Interviewer: Which surface of the target does this antibody Fv cover?

Designer: A mostly helical face of an EthD family reductase from Alphaproteobacteria, along with an adjoining loop and the edge of a strand. The structures and binding changes all come from computer prediction, with nothing measured at the bench.

Interviewer: The target's sequence is: MIVVSVSYPNDPATRFDEAYYLQTHIPMVKQRWSGMGLQSVQVLRGLGTPDGGPAPMRITALLAWDSTEALGRAVEAHGAEIFGDIPNFTDGRPVMQVSEPAG

The starting antibody, numbered sequentially along each chain, is: VH: QVQLQQSGAELARPGASVKLSCKASGYTFKPPQANWVKQRTGQGLEWIGEIIPVDGDTYYNEKFKGKATLTADKSSSTAYMQLSSLTSEDSAVYFCTRMKLDIWQMGVTLDYWGQGTLVTVSA VL: QAVVTQESALTTSPGETVTLTCRSSTGAITASNLLNWVQEKPDHLFTGLIGGTSNRLPGVPARFSGSLIGDKAALTITGAQTEDEAIYFCALYLSKPGVFGGGTKLTVL

What happens with tryptophan in place of heavy-chain Phe29, leucine in place of Pro32 and glutamate in place of Leu101, plus aspartate in place of light-chain Thr30?

Designer: Computed binding goes down sharply, and the variant cannot be placed reliably. In the starting design, our reference, Leu101 lies against the target's Val75, Gly79 and Ala80, and Thr30 against its Asp91. Acids probably suit neither a nonpolar patch nor an acidic neighbour, though the mutations cannot be judged separately.

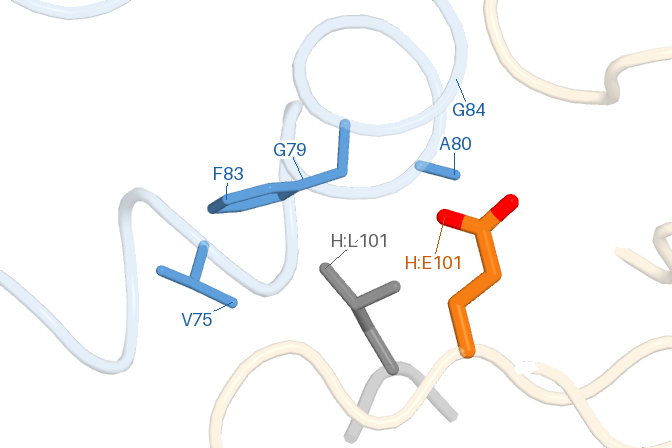
Glutamate in place of heavy-chain Leu101 near target Val75, Gly79 and Ala80, with the old side chain gray, the new one orange and target residues blue. Each close-up shows one of several predicted models, with close polar atoms joined by dashes; the text counts only contacts that most of the models share.

Interviewer: And asparagine in place of heavy-chain Asp55, with valine in place of Ile103?

Designer: That ranks far lower, with no dependable binding position. Asp55 hydrogen-bonds to the target's His78, and Ile103 rests on its Phe83. Losing the charge or shortening the hydrophobic side chain could each matter.

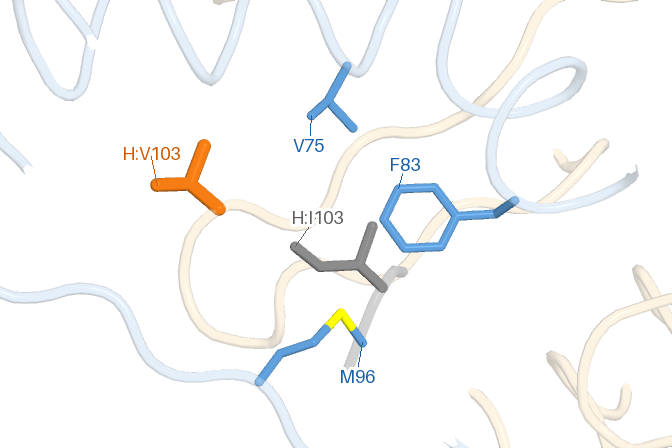
Valine in place of heavy-chain Ile103, overlaid on the reference pose near target Val75, Phe83 and Met96.

Interviewer: What about histidine in place of light-chain Asn33 and asparagine in place of Lys96?

Designer: This variant is predicted to bind more tightly and becomes the reference. His33 keeps the contact with target Pro87, and Asn96 the one with Glu81. Lys96 puts a positive charge near the target's Arg32, so removing it plausibly relieves repulsion, although histidine may contribute too. Heavy-chain Asp57 now forms a salt bridge with that arginine.

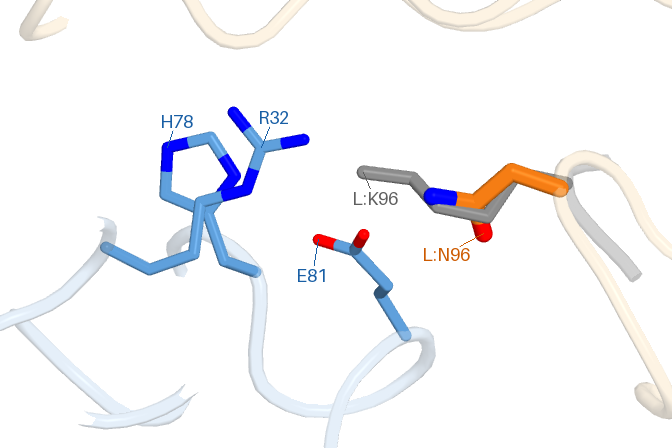
Asparagine in place of light-chain Lys96, with target Arg32, His78 and Glu81.

Interviewer: How about aspartate in place of heavy-chain Tyr59 and histidine in place of light-chain Asn96?

Designer: The modelled interface deteriorates badly, leaving the pose uncertain. In the reference, Tyr59 both leans on and hydrogen-bonds to the target's Arg32, His78 and Glu81. Aspartate is probably too short to do the same, and both mutations fall beside Glu81.

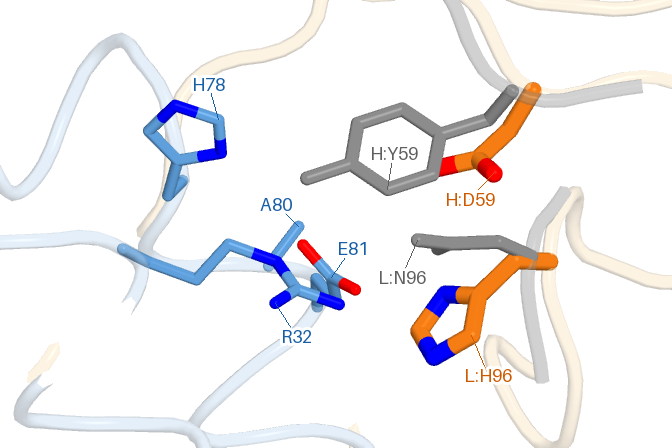
Aspartate in place of heavy-chain Tyr59 and histidine in place of light-chain Asn96, near target Arg32, His78 and Glu81.

Interviewer: Take glutamate in place of heavy-chain Ile52 and serine in place of Asp55, with asparagine in place of light-chain His33 and glutamine in place of Leu94.

Designer: It is expected to be a much weaker binder, and its placement is unresolved. Ile52 covers target Ala77 and His78, while Asp55 bonds to that histidine, so both heavy-chain mutations may disturb one spot. Position 33 merely reverts, and Leu94 only grazes target Gly84.

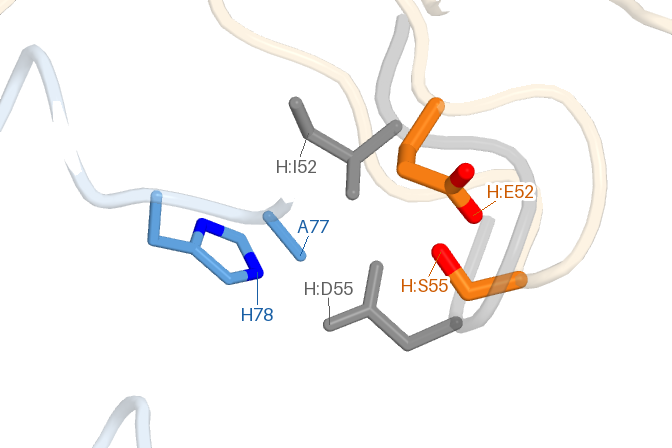
Glutamate in place of heavy-chain Ile52 and serine in place of Asp55, overlaid on the reference pose beside target Ala77 and His78.

Interviewer: What of histidine in place of heavy-chain Ile52, asparagine in place of Tyr59 and glutamate in place of Gln105, plus tyrosine in place of light-chain Asn96?

Designer: The variant ranks far lower. It does gain hydrogen bonds: His52 to the target's Ala77 backbone, the Glu105 backbone to Arg93, and Tyr96 to Glu81. But Asn59 holds no lasting contact, which suggests that the new bonds cannot make up for the tyrosine's network.

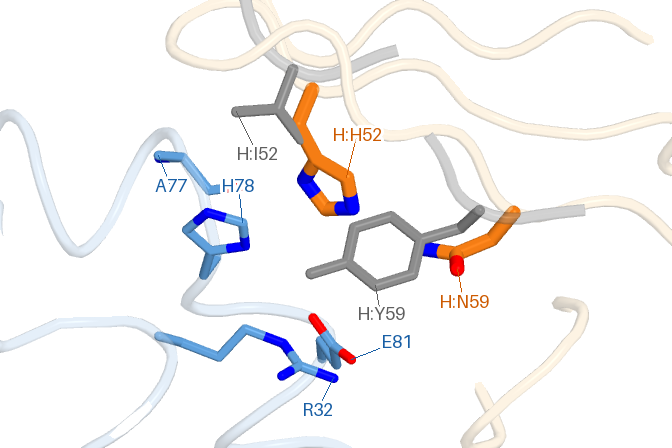
Histidine in place of heavy-chain Ile52 and asparagine in place of Tyr59, with target Arg32, Ala77, His78 and Glu81.

Interviewer: And glutamine in place of heavy-chain Asp55, with isoleucine in place of light-chain Ser32, valine in place of Leu34 and lysine in place of Asn96?

Designer: Predicted binding falls steeply, and no trustworthy complex emerges. Isoleucine lacks the hydroxyl that lets Ser32 bond to the target's Thr90 backbone, and valine has less reach than Leu34, which spans Ala80, Phe83 and Gly84. The lysine also returns and Asp55's charge goes, so several causes are possible.

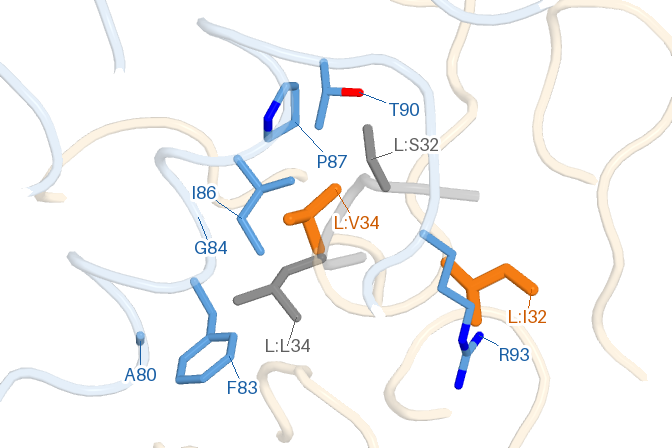
Isoleucine in place of light-chain Ser32 and valine in place of Leu34, overlaid on the reference pose near target Ala80, Phe83, Gly84 and Thr90.

Interviewer: Consider lysine in place of heavy-chain Tyr59 and leucine in place of Ile103, with isoleucine in place of light-chain Leu34 and lysine in place of Tyr93.

Designer: This is predicted to bind far more weakly, without a credible pose. Lys59 would bring positive charge toward target Arg32, and Lys93 would replace a ring resting on Ala80. The other mutations reshape side chains that meet Phe83, so they may share the cost.

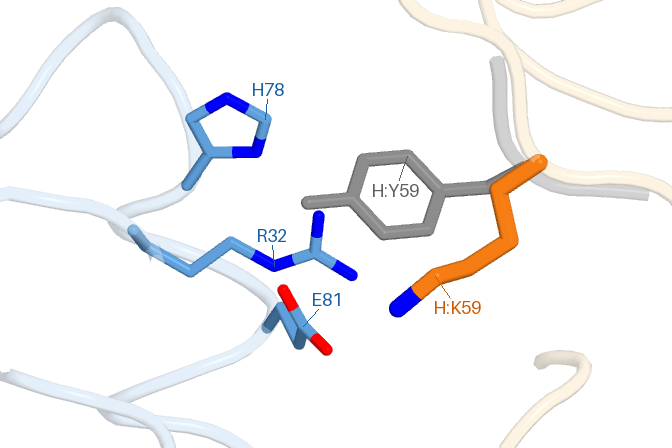
Lysine in place of heavy-chain Tyr59, overlaid on the reference pose with target Arg32, His78 and Glu81.

Interviewer: What about arginine in place of heavy-chain Asp57, and phenylalanine in place of heavy-chain Tyr59, heavy-chain Ile103 and light-chain Tyr93?

Designer: It ranks far below the reference, and where it sits is unclear. Arg57 would turn the salt bridge with target Arg32 into a meeting of like charges. Phe59 lacks tyrosine's hydrogen-bonding hydroxyl, and Phe103 might crowd the target's Val75 and Phe83.

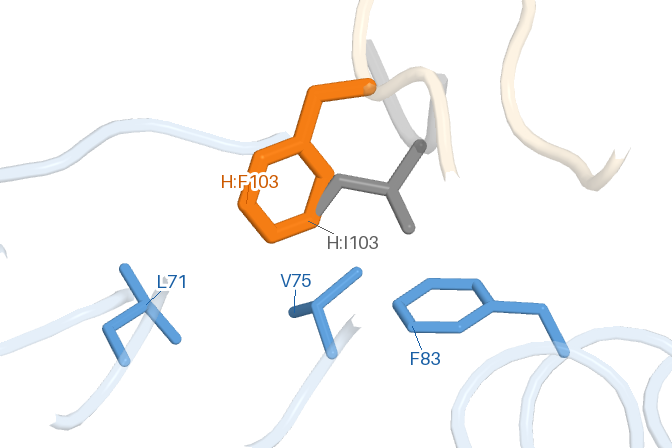
Phenylalanine in place of heavy-chain Ile103, overlaid on the reference pose near target Leu71, Val75 and Phe83.

Interviewer: And histidine in place of heavy-chain Ile52 and glutamate in place of Asp57, with glycine in place of light-chain Ala31 and isoleucine in place of Leu34?

Designer: Computed binding goes down. Glu57 hydrogen-bonds to target His78 but loses the Arg32 salt bridge, while His52 and Tyr59 no longer rest against His78. Ile34 keeps only Phe83, and position 31 still just brushes Arg93. Even similar side chains seem to differ enough in length and branching to matter here.

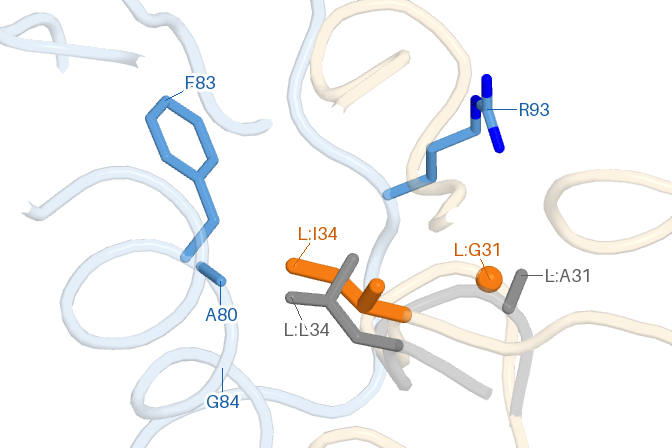
Isoleucine in place of light-chain Leu34 and glycine in place of Ala31, with target Ala80, Phe83, Gly84 and Arg93.

Interviewer: How does isoleucine in place of both light-chain Ser32 and Tyr93 fare?

Designer: The modelled interface deteriorates severely, with no convincing arrangement. The serine's bond to the target's Thr90 backbone and the tyrosine's ring on Ala80 are both removed. Either could explain it.

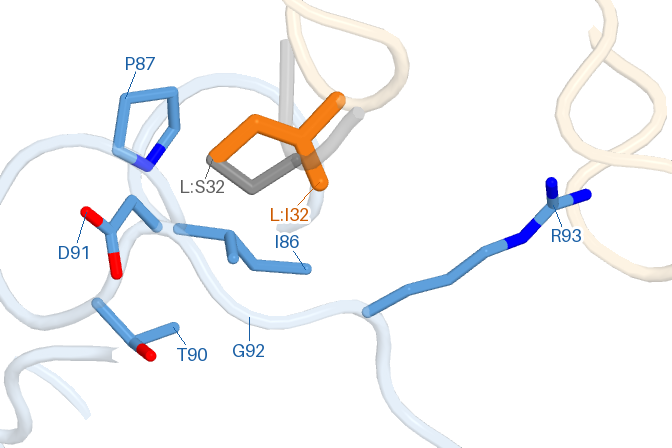
Isoleucine in place of light-chain Ser32, overlaid on the reference pose near target Pro87, Thr90 and Asp91.

Interviewer: What about asparagine in place of heavy-chain Leu101 and serine in place of Gln105, with aspartate in place of light-chain His33 and tryptophan in place of Asn96?

Designer: A much weaker binder is expected. Asn101 gains hydrogen bonds to the target's Val75 and Glu76 backbone, and the Ser105 backbone takes over from Trp104 in bonding to Arg93. However, Asp33 hardly reaches Pro87, Trp96 leaves Glu81, and Tyr59 and Leu34 each lose some packing. Those losses apparently outweigh the added bonds.

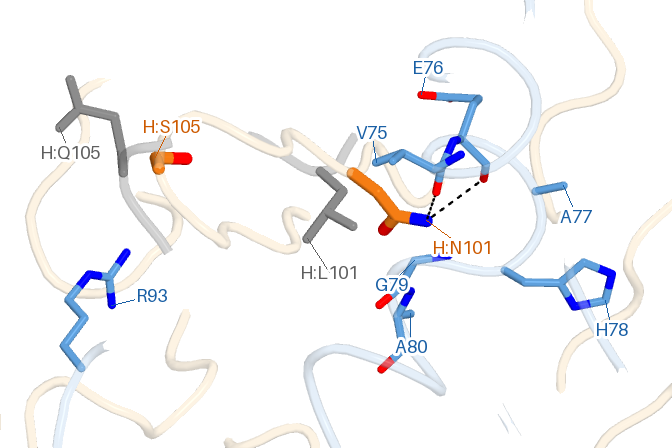
Asparagine in place of heavy-chain Leu101 and serine in place of Gln105, near target Val75, Glu76 and Arg93.

Interviewer: Take glutamine in place of heavy-chain Ile52, histidine in place of Asp55 and tyrosine in place of Leu101, plus leucine in place of light-chain His33.

Designer: That ranks much lower and settles into no reliable position. The replaced residues meet the target at Ala77, His78, Val75, Gly79 and Pro87. Tyrosine may be too bulky against the helix, but these contacts single out no cause.

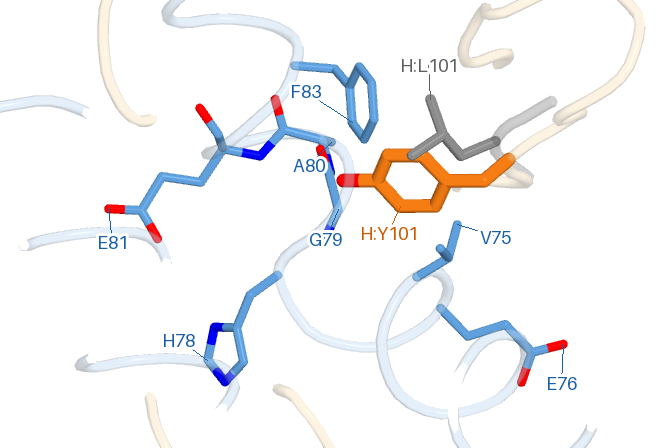
Tyrosine in place of heavy-chain Leu101, overlaid on the reference pose near target Val75, Gly79 and Ala80.

Interviewer: And alanine in place of heavy-chain Pro53, isoleucine in place of Val54 and phenylalanine in place of Met106, with valine in place of light-chain Thr30?

Designer: The modelled interface improves, and this becomes the reference. Phe106 keeps methionine's contacts with target Phe83, Ile86 and Arg93 and extends to Pro94 and Met96. Ile54 adds Arg73 to its Met36 contact, Val30 stays on Asp91, and Ala53 makes no lasting contact. Fuller hydrophobic packing is a plausible reason, though no mutation is isolated.

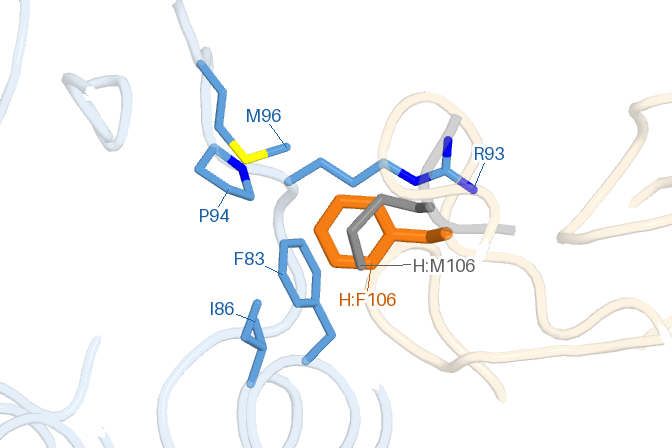
Phenylalanine in place of heavy-chain Met106, with target Phe83, Ile86, Arg93, Pro94 and Met96.

Interviewer: What of isoleucine in place of heavy-chain Tyr59 and valine in place of light-chain Leu34?

Designer: Computed binding drops a long way. Ile59 touches only target Glu81, giving up Arg32, His78 and the hydrogen bonds. Val34 retains Phe83 but loses Ala80 and Gly84. Both side chains appear too short for their sites.

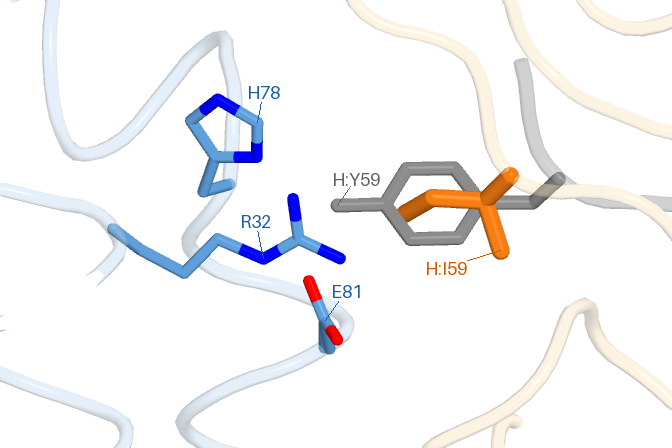
Isoleucine in place of heavy-chain Tyr59, with target Arg32, His78 and Glu81.

Interviewer: And leucine in place of heavy-chain Val108, with isoleucine in place of light-chain Thr53?

Designer: The variant is predicted to bind more tightly, so both mutations are kept. Leu108 reaches target Ala80, where valine has no lasting contact. Heavy-chain Ile103 and Trp104 gain Val75, and Trp104 also Leu71, while Leu101 loses Gly79 and Phe83. Ile53 gives up threonine's hydrogen bond to Arg93, so the gain may come from the rearranged packing.

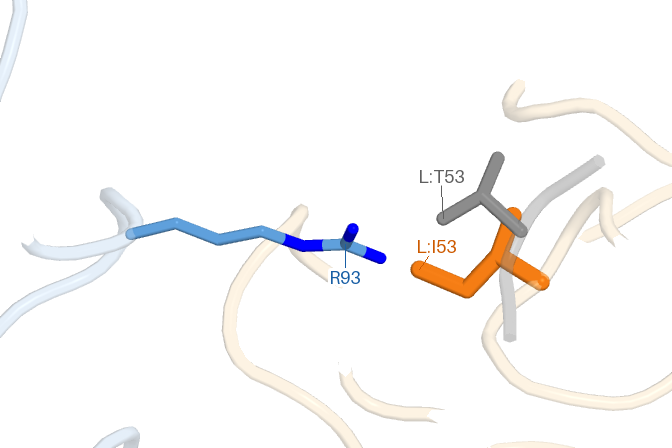
Isoleucine in place of light-chain Thr53, beside target Arg93.

Interviewer: Which design comes out best overall?

Designer: That last variant, which ranks far above the start and has a confidently predicted interface. It carries heavy-chain Ala53, Ile54, Phe106 and Leu108, and light-chain Val30, His33, Ile53 and Asn96.

Its sequence is: VH: QVQLQQSGAELARPGASVKLSCKASGYTFKPPQANWVKQRTGQGLEWIGEIIAIDGDTYYNEKFKGKATLTADKSSSTAYMQLSSLTSEDSAVYFCTRMKLDIWQFGLTLDYWGQGTLVTVSA VL: QAVVTQESALTTSPGETVTLTCRSSTGAIVASHLLNWVQEKPDHLFTGLIGGISNRLPGVPARFSGSLIGDKAALTITGAQTEDEAIYFCALYLSNPGVFGGGTKLTVL

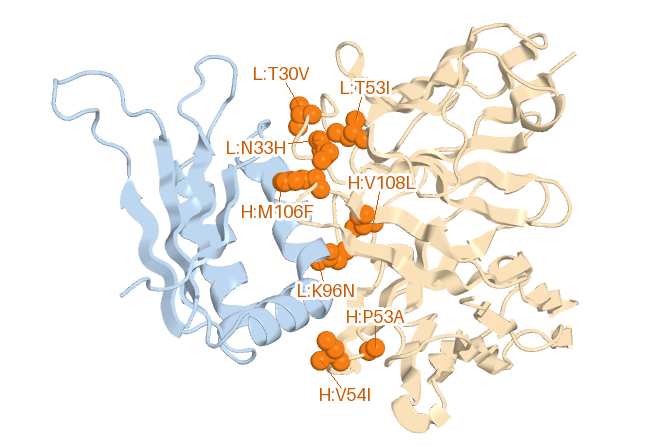
The whole final complex, with the target pale blue, the binder pale orange and side chains that differ from the start as orange spheres.

Interviewer: So what does this target want from a binder?

Designer: The predictions favor hydrophobic side chains over the target's Val75, Ala80, Phe83, Ile86 and Met96: heavy-chain Ile103, Trp104, Phe106 and Leu108, with light-chain Leu34 and Tyr93. At the polar cluster of Arg32, His78 and Glu81, they favor heavy-chain Tyr59 flanked by Asp55 and Asp57. At the target's loop, they favor a small hydroxyl at light-chain position 32 for the Thr90 backbone, and backbone hydrogen bonds to Arg93.

Since the mutations come in groups, the cautions are inferences. Avoid positive charge near Arg32, replacing Tyr59, shortening or reshaping Leu34, and trading established packing for extra hydrogen bonds.